# Side-chain swaps in a minibinder against ribosomal protein uS8

The binder covers a surface of strands and loops on small ribosomal subunit protein uS8 from Candidatus Roizmanbacteria. There, a tyrosine, a proline and a valine offer nonpolar contact among several lysines and arginines.

Target sequence: MNNPFVDLIIRIKNGYGARKMKISVQYSRFNQDILQILKKNKYITDYKIEGIGAKKNISVTLAYNQNEPVVSGVKLASRSGRRIYSKAKDLEPVLGGLGMVVLSTPKGVITDKEARKMKVGGELLFKIW

Starting binder, 92 residues: MYSDEELLEMAKHAMARSGPNTGISRERRLEIIEAAFARYFERKDEYEDIYEAAADLYVTIMMKINAAAEEREDGGDLSDEEMEELVEAVLQ

Modelled complex:
Amino acid sequence: MNNPFVDLIIRIKNGYGARKMKISVQYSRFNQDILQILKKNKYITDYKIEGIGAKKNISVTLAYNQNEPVVSGVKLASRSGRRIYSKAKDLEPVLGGLGMVVLSTPKGVITDKEARKMKVGGELLFKIW
Amino acid sequence: MYSDEELLEMAKHAMARSGPNTGISRERRLEIIEAAFARYFERKDEYEDIYEAAADLYVTIMMKINAAAEEREDGGDLSDEEMEELVEAVLQ
């Protein structure tokens, strides 16, 4: 099994770079969990699951404020073949708390703020600001 | 409150969500998690915060597996002896 979230993050980065309003990504529960966090934190406007069975995908509506992308940057932490893990106490705030890190933990896919509150660590997936 | 079984299942679910490491099979990674948590449950009175210690155990396991995968230039799976050594090291 590869890391399907890497493709999701690359497509989001490229979509904002190309000023797209919508992008399409592969459906997976992992990708949906990530997109829900991004929507909750207003890094995307919305997402919709489309299609059925093996043809399911996710349509993601990117977020803009006065024609500027809401997202200033995205950086992968873990990649295929190289994983980065951290305990909750070792997590560092992004840009003094202005961005967030998304982690995969035993409590689910959560943000660095949630991980510190819950005192759980996990695999660092990406940073977004 | 989480039971011992719930803590183990949460760790296994998190591991399954991660993509593959460089050569260490999913089956071997599950065996390591199960063995390490079994030993943790035997020693849980040694920890100040059992929940925090279990959460740290998961991260420690995954860090050790990651390090072992990076050291294995051939990308082959862990032997039984290597797995047992890794499990022992996790609880150091």

The binder's first helix lies against the target loop around Pro106, while its third runs across target Tyr85, Lys87 and Val120. All structures and binding outcomes here are computed, with nothing measured. Each design swaps binder residues in the baseline, the best design so far.

## Design 1

The swaps are p.Gly19Glu and p.Asn66Val. Binder loop residue Gly19 grazes target Asn2, Asn3 and Arg83, while binder Asn66 hydrogen-bonds to the Arg83 backbone and rests on target Tyr85.

Introducing both keeps predicted affinity about level, and the baseline stays. Val66 retains only the packing, and a backbone bond to Arg83 passes from binder Pro20 to Glu19, so gains may offset losses.

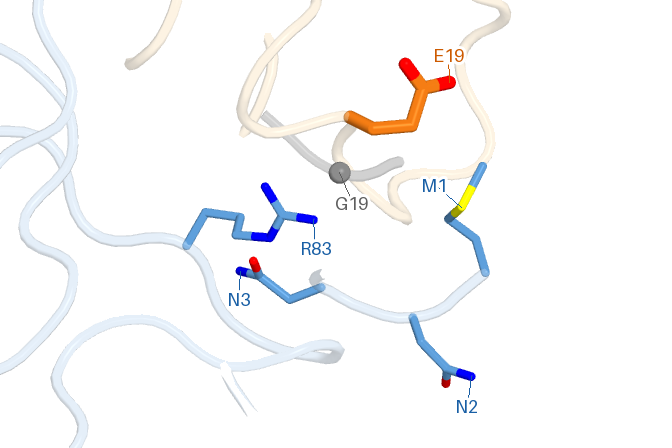
The p.Gly19Glu swap near target Asn2, Asn3 and Arg83, with the old residue gray, the new orange and the target blue. The close-ups each come from a single predicted structure, whose polar contacts are dashed; the text goes by what most predictions agree on, which may be fewer bonds.

## Design 2

In the third helix, p.Met62Ile replaces a methionine lying against target Tyr85.

The model suggests that this leaves affinity far lower. No reliable bound arrangement emerges. Branched isoleucine probably cannot follow the ring as flexible methionine does.

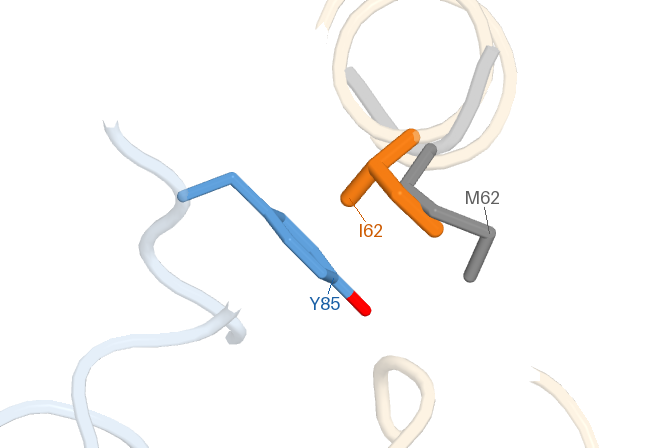
The p.Met62Ile swap overlaid on the earlier pose, beside target Tyr85.

## Design 3

The swap p.Ile50Leu alters a third-helix residue with no lasting target contact.

Computationally, this binder compares favorably with the baseline and replaces it. Leu50 makes no lasting contact either, so the interface offers no explanation, though leucine's greater helix preference may help.

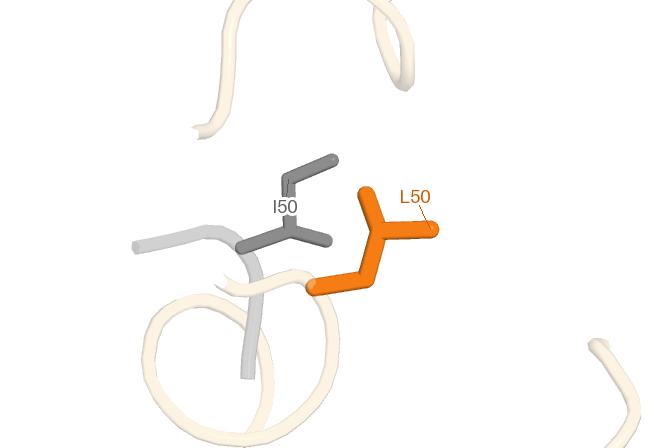
The p.Ile50Leu swap, with no target residue close enough to draw.

## Design 4

Here p.Asn21Trp changes a loop residue skimming target Arg83, and p.Glu52Trp a third-helix residue against target Lys119.

With both in place, the binder is expected to bind more loosely. Trp21 meets target Arg83 and Tyr85, and Trp52 still touches Lys119. Losing an acid beside that lysine may outweigh the added packing.

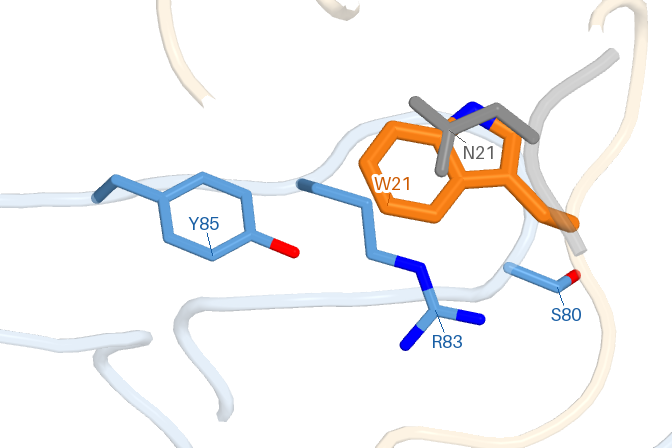
The p.Asn21Trp swap with target Ser80, Arg83 and Tyr85.

## Design 5

The third helix takes p.Met63Lys, where methionine contacts target Tyr85, and p.Asn66Asp, where asparagine bonds to the backbone of target Arg83.

Introducing them lowers predicted affinity. Lys63 keeps the ring contact, but Asp66 only brushes Arg83 and Tyr85. The lost bond is a doubtful explanation, since design 1 tolerates its removal; the new charges may suit these surroundings poorly.

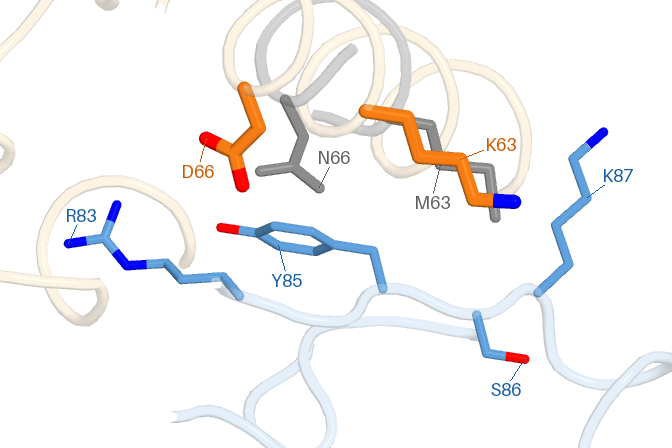
The p.Met63Lys and p.Asn66Asp swaps with target Arg83, Tyr85 and Lys87.

## Design 6

This design combines p.Ser18Glu and p.Ala55Glu. The first-helix serine hydrogen-bonds to target Tyr85 and Glu123, and the third-helix alanine sits against target Val120.

The model puts affinity far lower and finds no convincing placement. Repulsion from Glu123 or crowding at Val120 could be responsible.

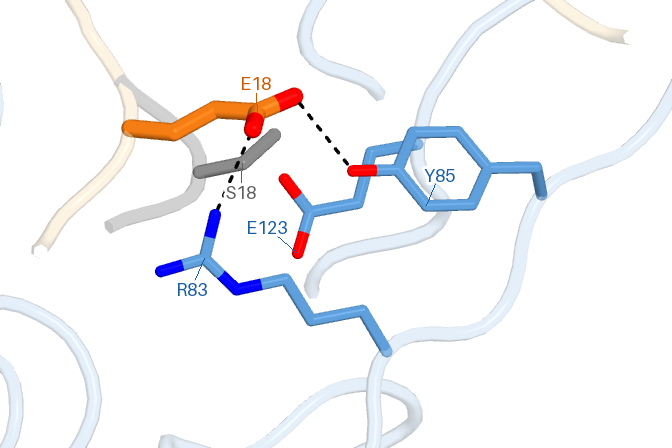
The p.Ser18Glu swap with target Arg83, Tyr85 and Glu123.

## Design 7

Near the binder's amino terminus, p.Tyr2Gln replaces a tyrosine hydrogen-bonded to target Lys107.

Computationally, this binder compares unfavorably with the baseline. Gln2 hardly reaches the lysine, suggesting that it is too short to preserve the bond.

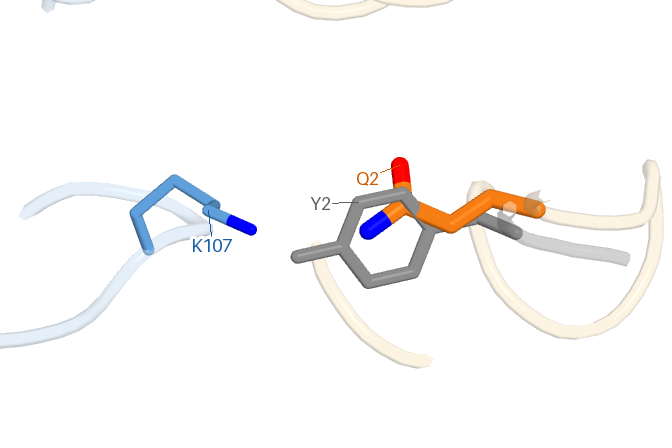
The p.Tyr2Gln swap beside target Lys107.

## Design 8

The swap p.Asn66Glu replaces the amide bonded to the backbone of target Arg83.

With it, the binder is predicted to bind about as before, and the baseline stays. Glu66 lies against target Arg83 and Tyr85, perhaps compensating for the missing bond.

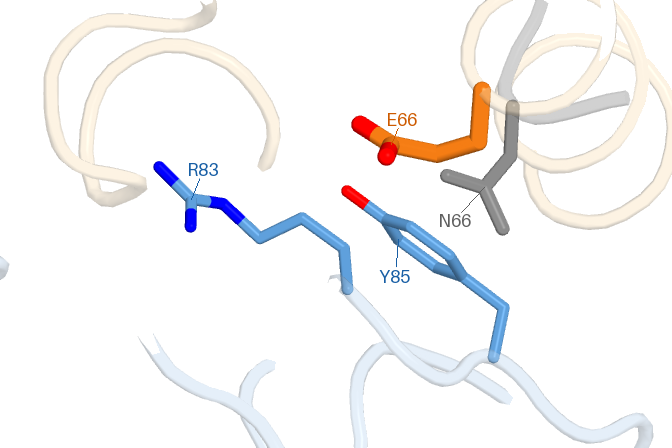
The p.Asn66Glu swap with target Arg83 and Tyr85.

## Design 9

The third helix receives p.Thr60Asp and p.Glu70Trp. The threonine hydrogen-bonds to target Lys87, while the glutamate grazes target Arg82.

Introducing both raises predicted affinity, making this the baseline. Asp60 forms a salt bridge with Lys87, and another appears between binder Glu52 and target Lys119. Binder Tyr51 also bonds to the backbone of target Met118. Trp70 only skims target Gly81, so charge pairing is the likelier cause, though neither swap is tested alone.

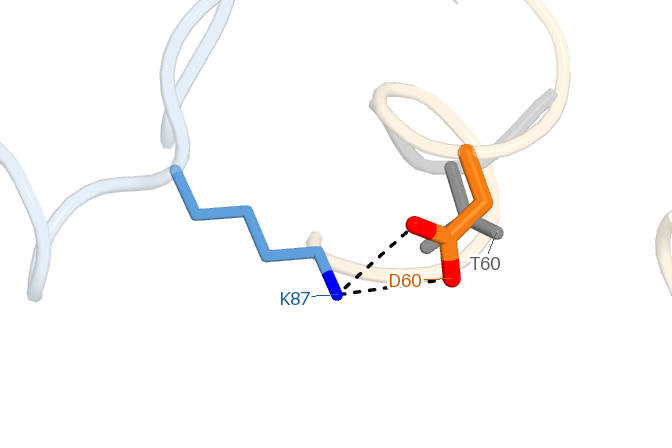
The p.Thr60Asp swap beside target Lys87.

## Design 10

Here p.Met10Tyr replaces a first-helix methionine against target Pro106 and Lys107, and p.Glu52Asp shortens the acid paired with target Lys119.

The model suggests far lower affinity, with no dependable binding geometry. The rigid ring may fit poorly, or the shorter acid may miss its partner.

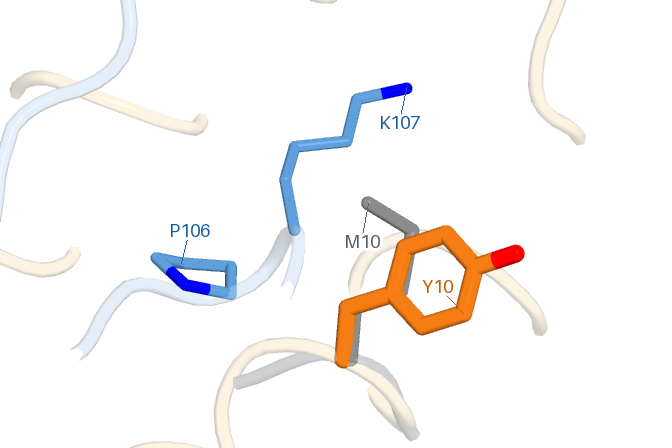
The p.Met10Tyr swap with target Pro106 and Lys107.

## Design 11

The swap p.Ala14His enlarges a first-helix residue against target Pro106, while p.Trp70Glu removes the tryptophan skimming target Gly81.

Computationally, binding falls below the baseline's. His14 hydrogen-bonds to target Ser104, but binder Arg17 loses its contacts with target Phe30, Ser104 and Gly108. Histidine may be displacing a more useful neighbor, although Glu70, which holds no steady contact, could contribute.

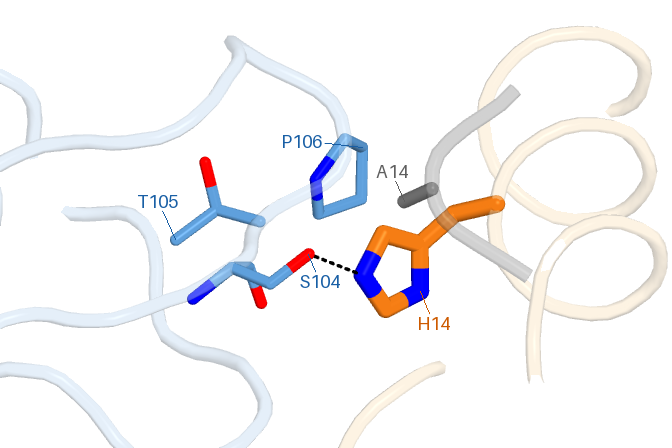
The p.Ala14His swap with target Ser104, Thr105 and Pro106.

## Design 12

The swaps are p.Ser18Met and p.Asp56Leu. The serine bonds to target Glu123 and, through its backbone, target Arg83. The third-helix aspartate lies against target Lys87.

With both, the binder is expected to bind far more loosely, and its placement becomes uncertain. Nonpolar side chains probably suit these charged partners poorly.

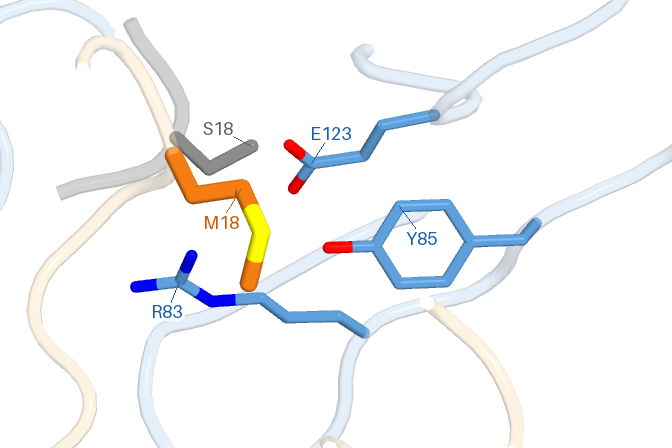
The p.Ser18Met swap overlaid on the earlier pose, with target Arg83, Tyr85 and Glu123.

## Design 13

The third helix takes p.Val59Ser and p.Met62Phe. The valine nestles against target Ser86, Lys87 and Gly121, and the methionine against target Tyr85.

Introducing them sharply lowers predicted affinity, leaving no well-defined complex. Serine may underfill one site while phenylalanine crowds the other.

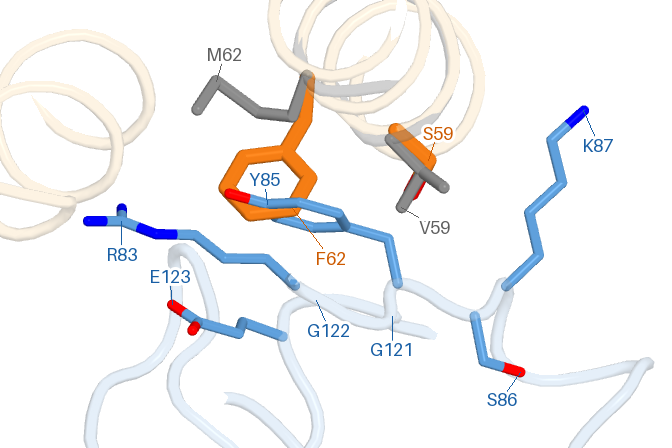
The p.Val59Ser and p.Met62Phe swaps overlaid on the earlier pose, with target Tyr85, Ser86, Lys87 and Gly121.

## Design 14

Alone, p.Val59Ala trims the same valine facing target Ser86, Lys87 and Gly121.

The model suggests that this leaves affinity far lower, and it cannot place the binder reliably. Since alanine is also nonpolar, valine's bulk appears to be what matters.

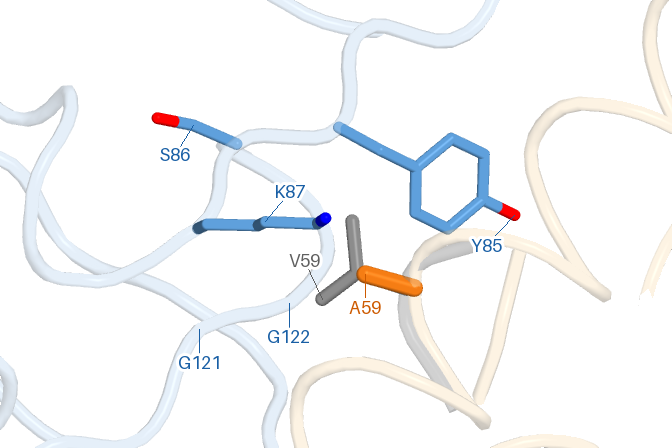
The p.Val59Ala swap overlaid on the earlier pose, with target Ser86, Lys87 and Gly121.

## Design 15

The first helix receives p.Arg17Tyr and p.Ser18Leu. The arginine touches target Phe30 and Gly108 and bonds to target Ser104 and the Thr105 backbone. The serine bonds to target Arg83 and Glu123.

Computationally, this binder compares unfavorably with the baseline. Tyr17 keeps Phe30 and bonds to target Asp33, while Leu18 makes only glancing contact. The new bond probably cannot replace the old network.

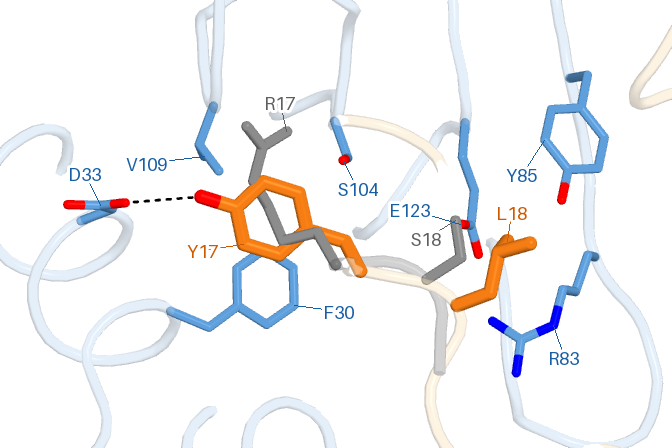
The p.Arg17Tyr and p.Ser18Leu swaps with target Phe30, Asp33, Ser104 and Glu123.

## Design 16

Here p.Ser18His replaces the serine bonded to target Arg83 and Glu123, and p.Asn66Tyr the asparagine contacting target Arg83 and Tyr85.

With both, predicted binding is far looser, and no trustworthy arrangement emerges. The rings may be too bulky for this region.

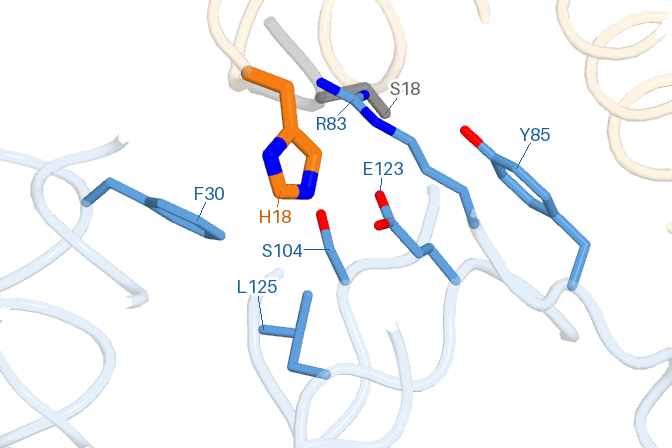
The p.Ser18His swap with target Arg83, Tyr85 and Glu123.

## Design 17

The swap p.Ala14Glu changes the alanine against target Pro106, and p.Pro20Leu a loop proline whose backbone bonds to target Arg83.

Introducing them greatly lowers predicted affinity and leaves the binder's position unresolved. Glutamate may bury a charge in a tight space, or losing proline may slacken the loop.

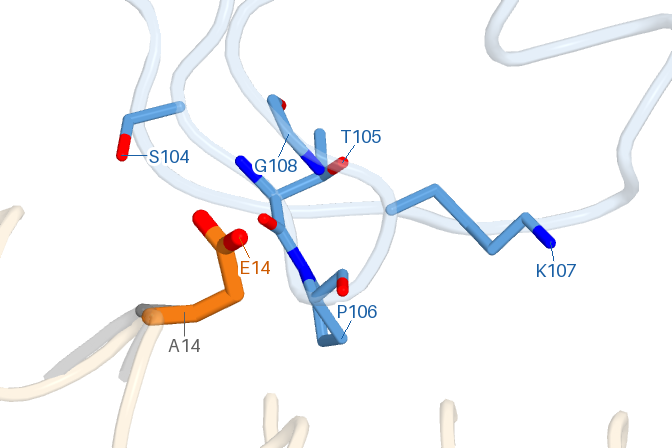
The p.Ala14Glu swap overlaid on the earlier pose, with target Ser104 through Gly108.

## Design 18

The pair p.Met63Lys and p.Asn66Asp returns, on a baseline now carrying Asp60 and Trp70. Both old residues touch target Tyr85, and the asparagine bonds to the backbone of target Arg83.

The model suggests higher affinity, and this becomes the baseline. As in design 5, Lys63 and binder Val59 meet Tyr85 while Asp66 hardly engages. Now Trp70 also settles against target Arg82. That contact, or charge pairing between Lys63 and Asp60 a helical turn away, may explain the reversal.

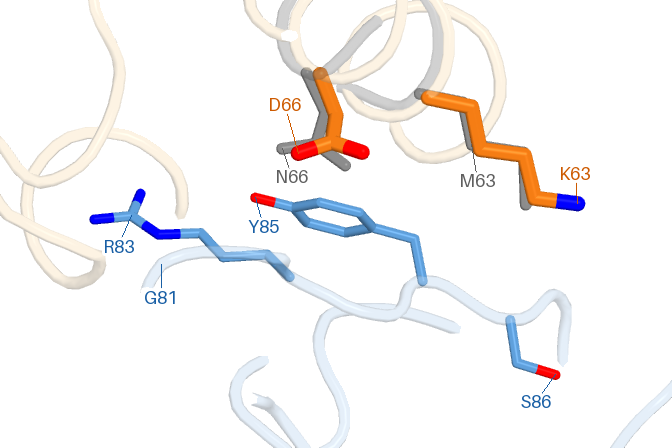
The p.Asn66Asp and p.Met63Lys swaps with target Gly81, Arg83, Tyr85 and Ser86.

## Design 19

Here p.Asn21Pro alters the loop residue grazing target Arg83, and p.Tyr58Ser removes a third-helix ring lying against target Pro106.

Computationally, binding falls far below the baseline's. Pro21 remains peripheral, Ser58 scarcely reaches Pro106, and binder Arg17 loses its bond to target Ser104. Uncovering Pro106 is a plausible cause, though Pro21 could also distort the loop.

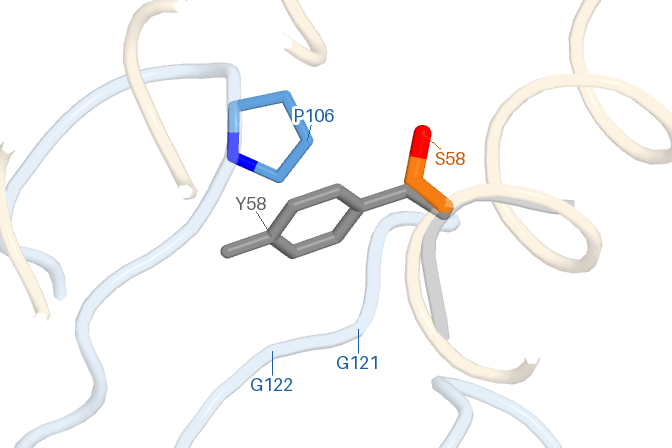
The p.Tyr58Ser swap with target Pro106, Gly121 and Gly122.

## What the predictions favor

Design 18 is the best overall, with predicted binding far better than the start's. It carries p.Ile50Leu, p.Thr60Asp, p.Met63Lys, p.Asn66Asp and p.Glu70Trp.

Final binder: MYSDEELLEMAKHAMARSGPNTGISRERRLEIIEAAFARYFERKDEYEDLYEAAADLYVDIMKKIDAAAWEREDGGDLSDEEMEELVEAVLQ

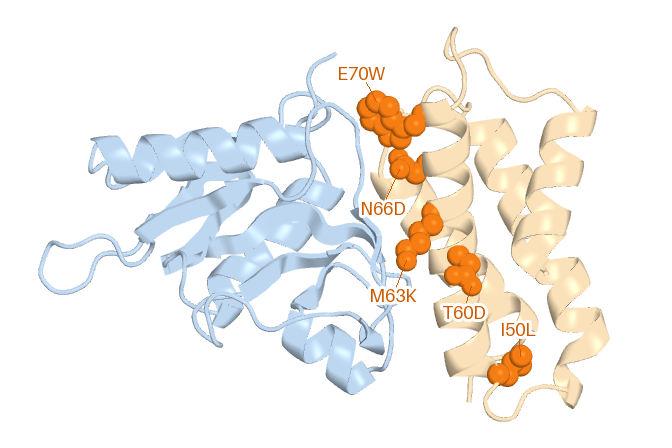
The final complex, with the target pale blue, the binder pale orange and side chains differing from the start as orange spheres.

The predictions favor a closely fitted nonpolar center. Binder Met10, Ala14 and Tyr58 surround target Pro106, binder Ala55 meets target Val120, and binder Val59 and Met62 cover the target stretch from Tyr85 to Lys87. Single swaps support valine's bulk at 59 and flexible methionine at 62.

Around that center, they favor hydrogen bonds from binder Tyr2, Arg17 and Ser18, and acids at binder positions 52 and 60 facing target Lys119 and Lys87. Binder position 66 is more permissive, although the Lys63 and Asp66 pair helps only once Asp60 and Trp70 are present.

They disfavor shrinking binder Val59, putting isoleucine at 62 or putting glutamine at 2. On the less certain evidence of paired swaps, they also disfavor enlarging binder Ala14, Ser18 or Ala55 and removing the Tyr58 ring.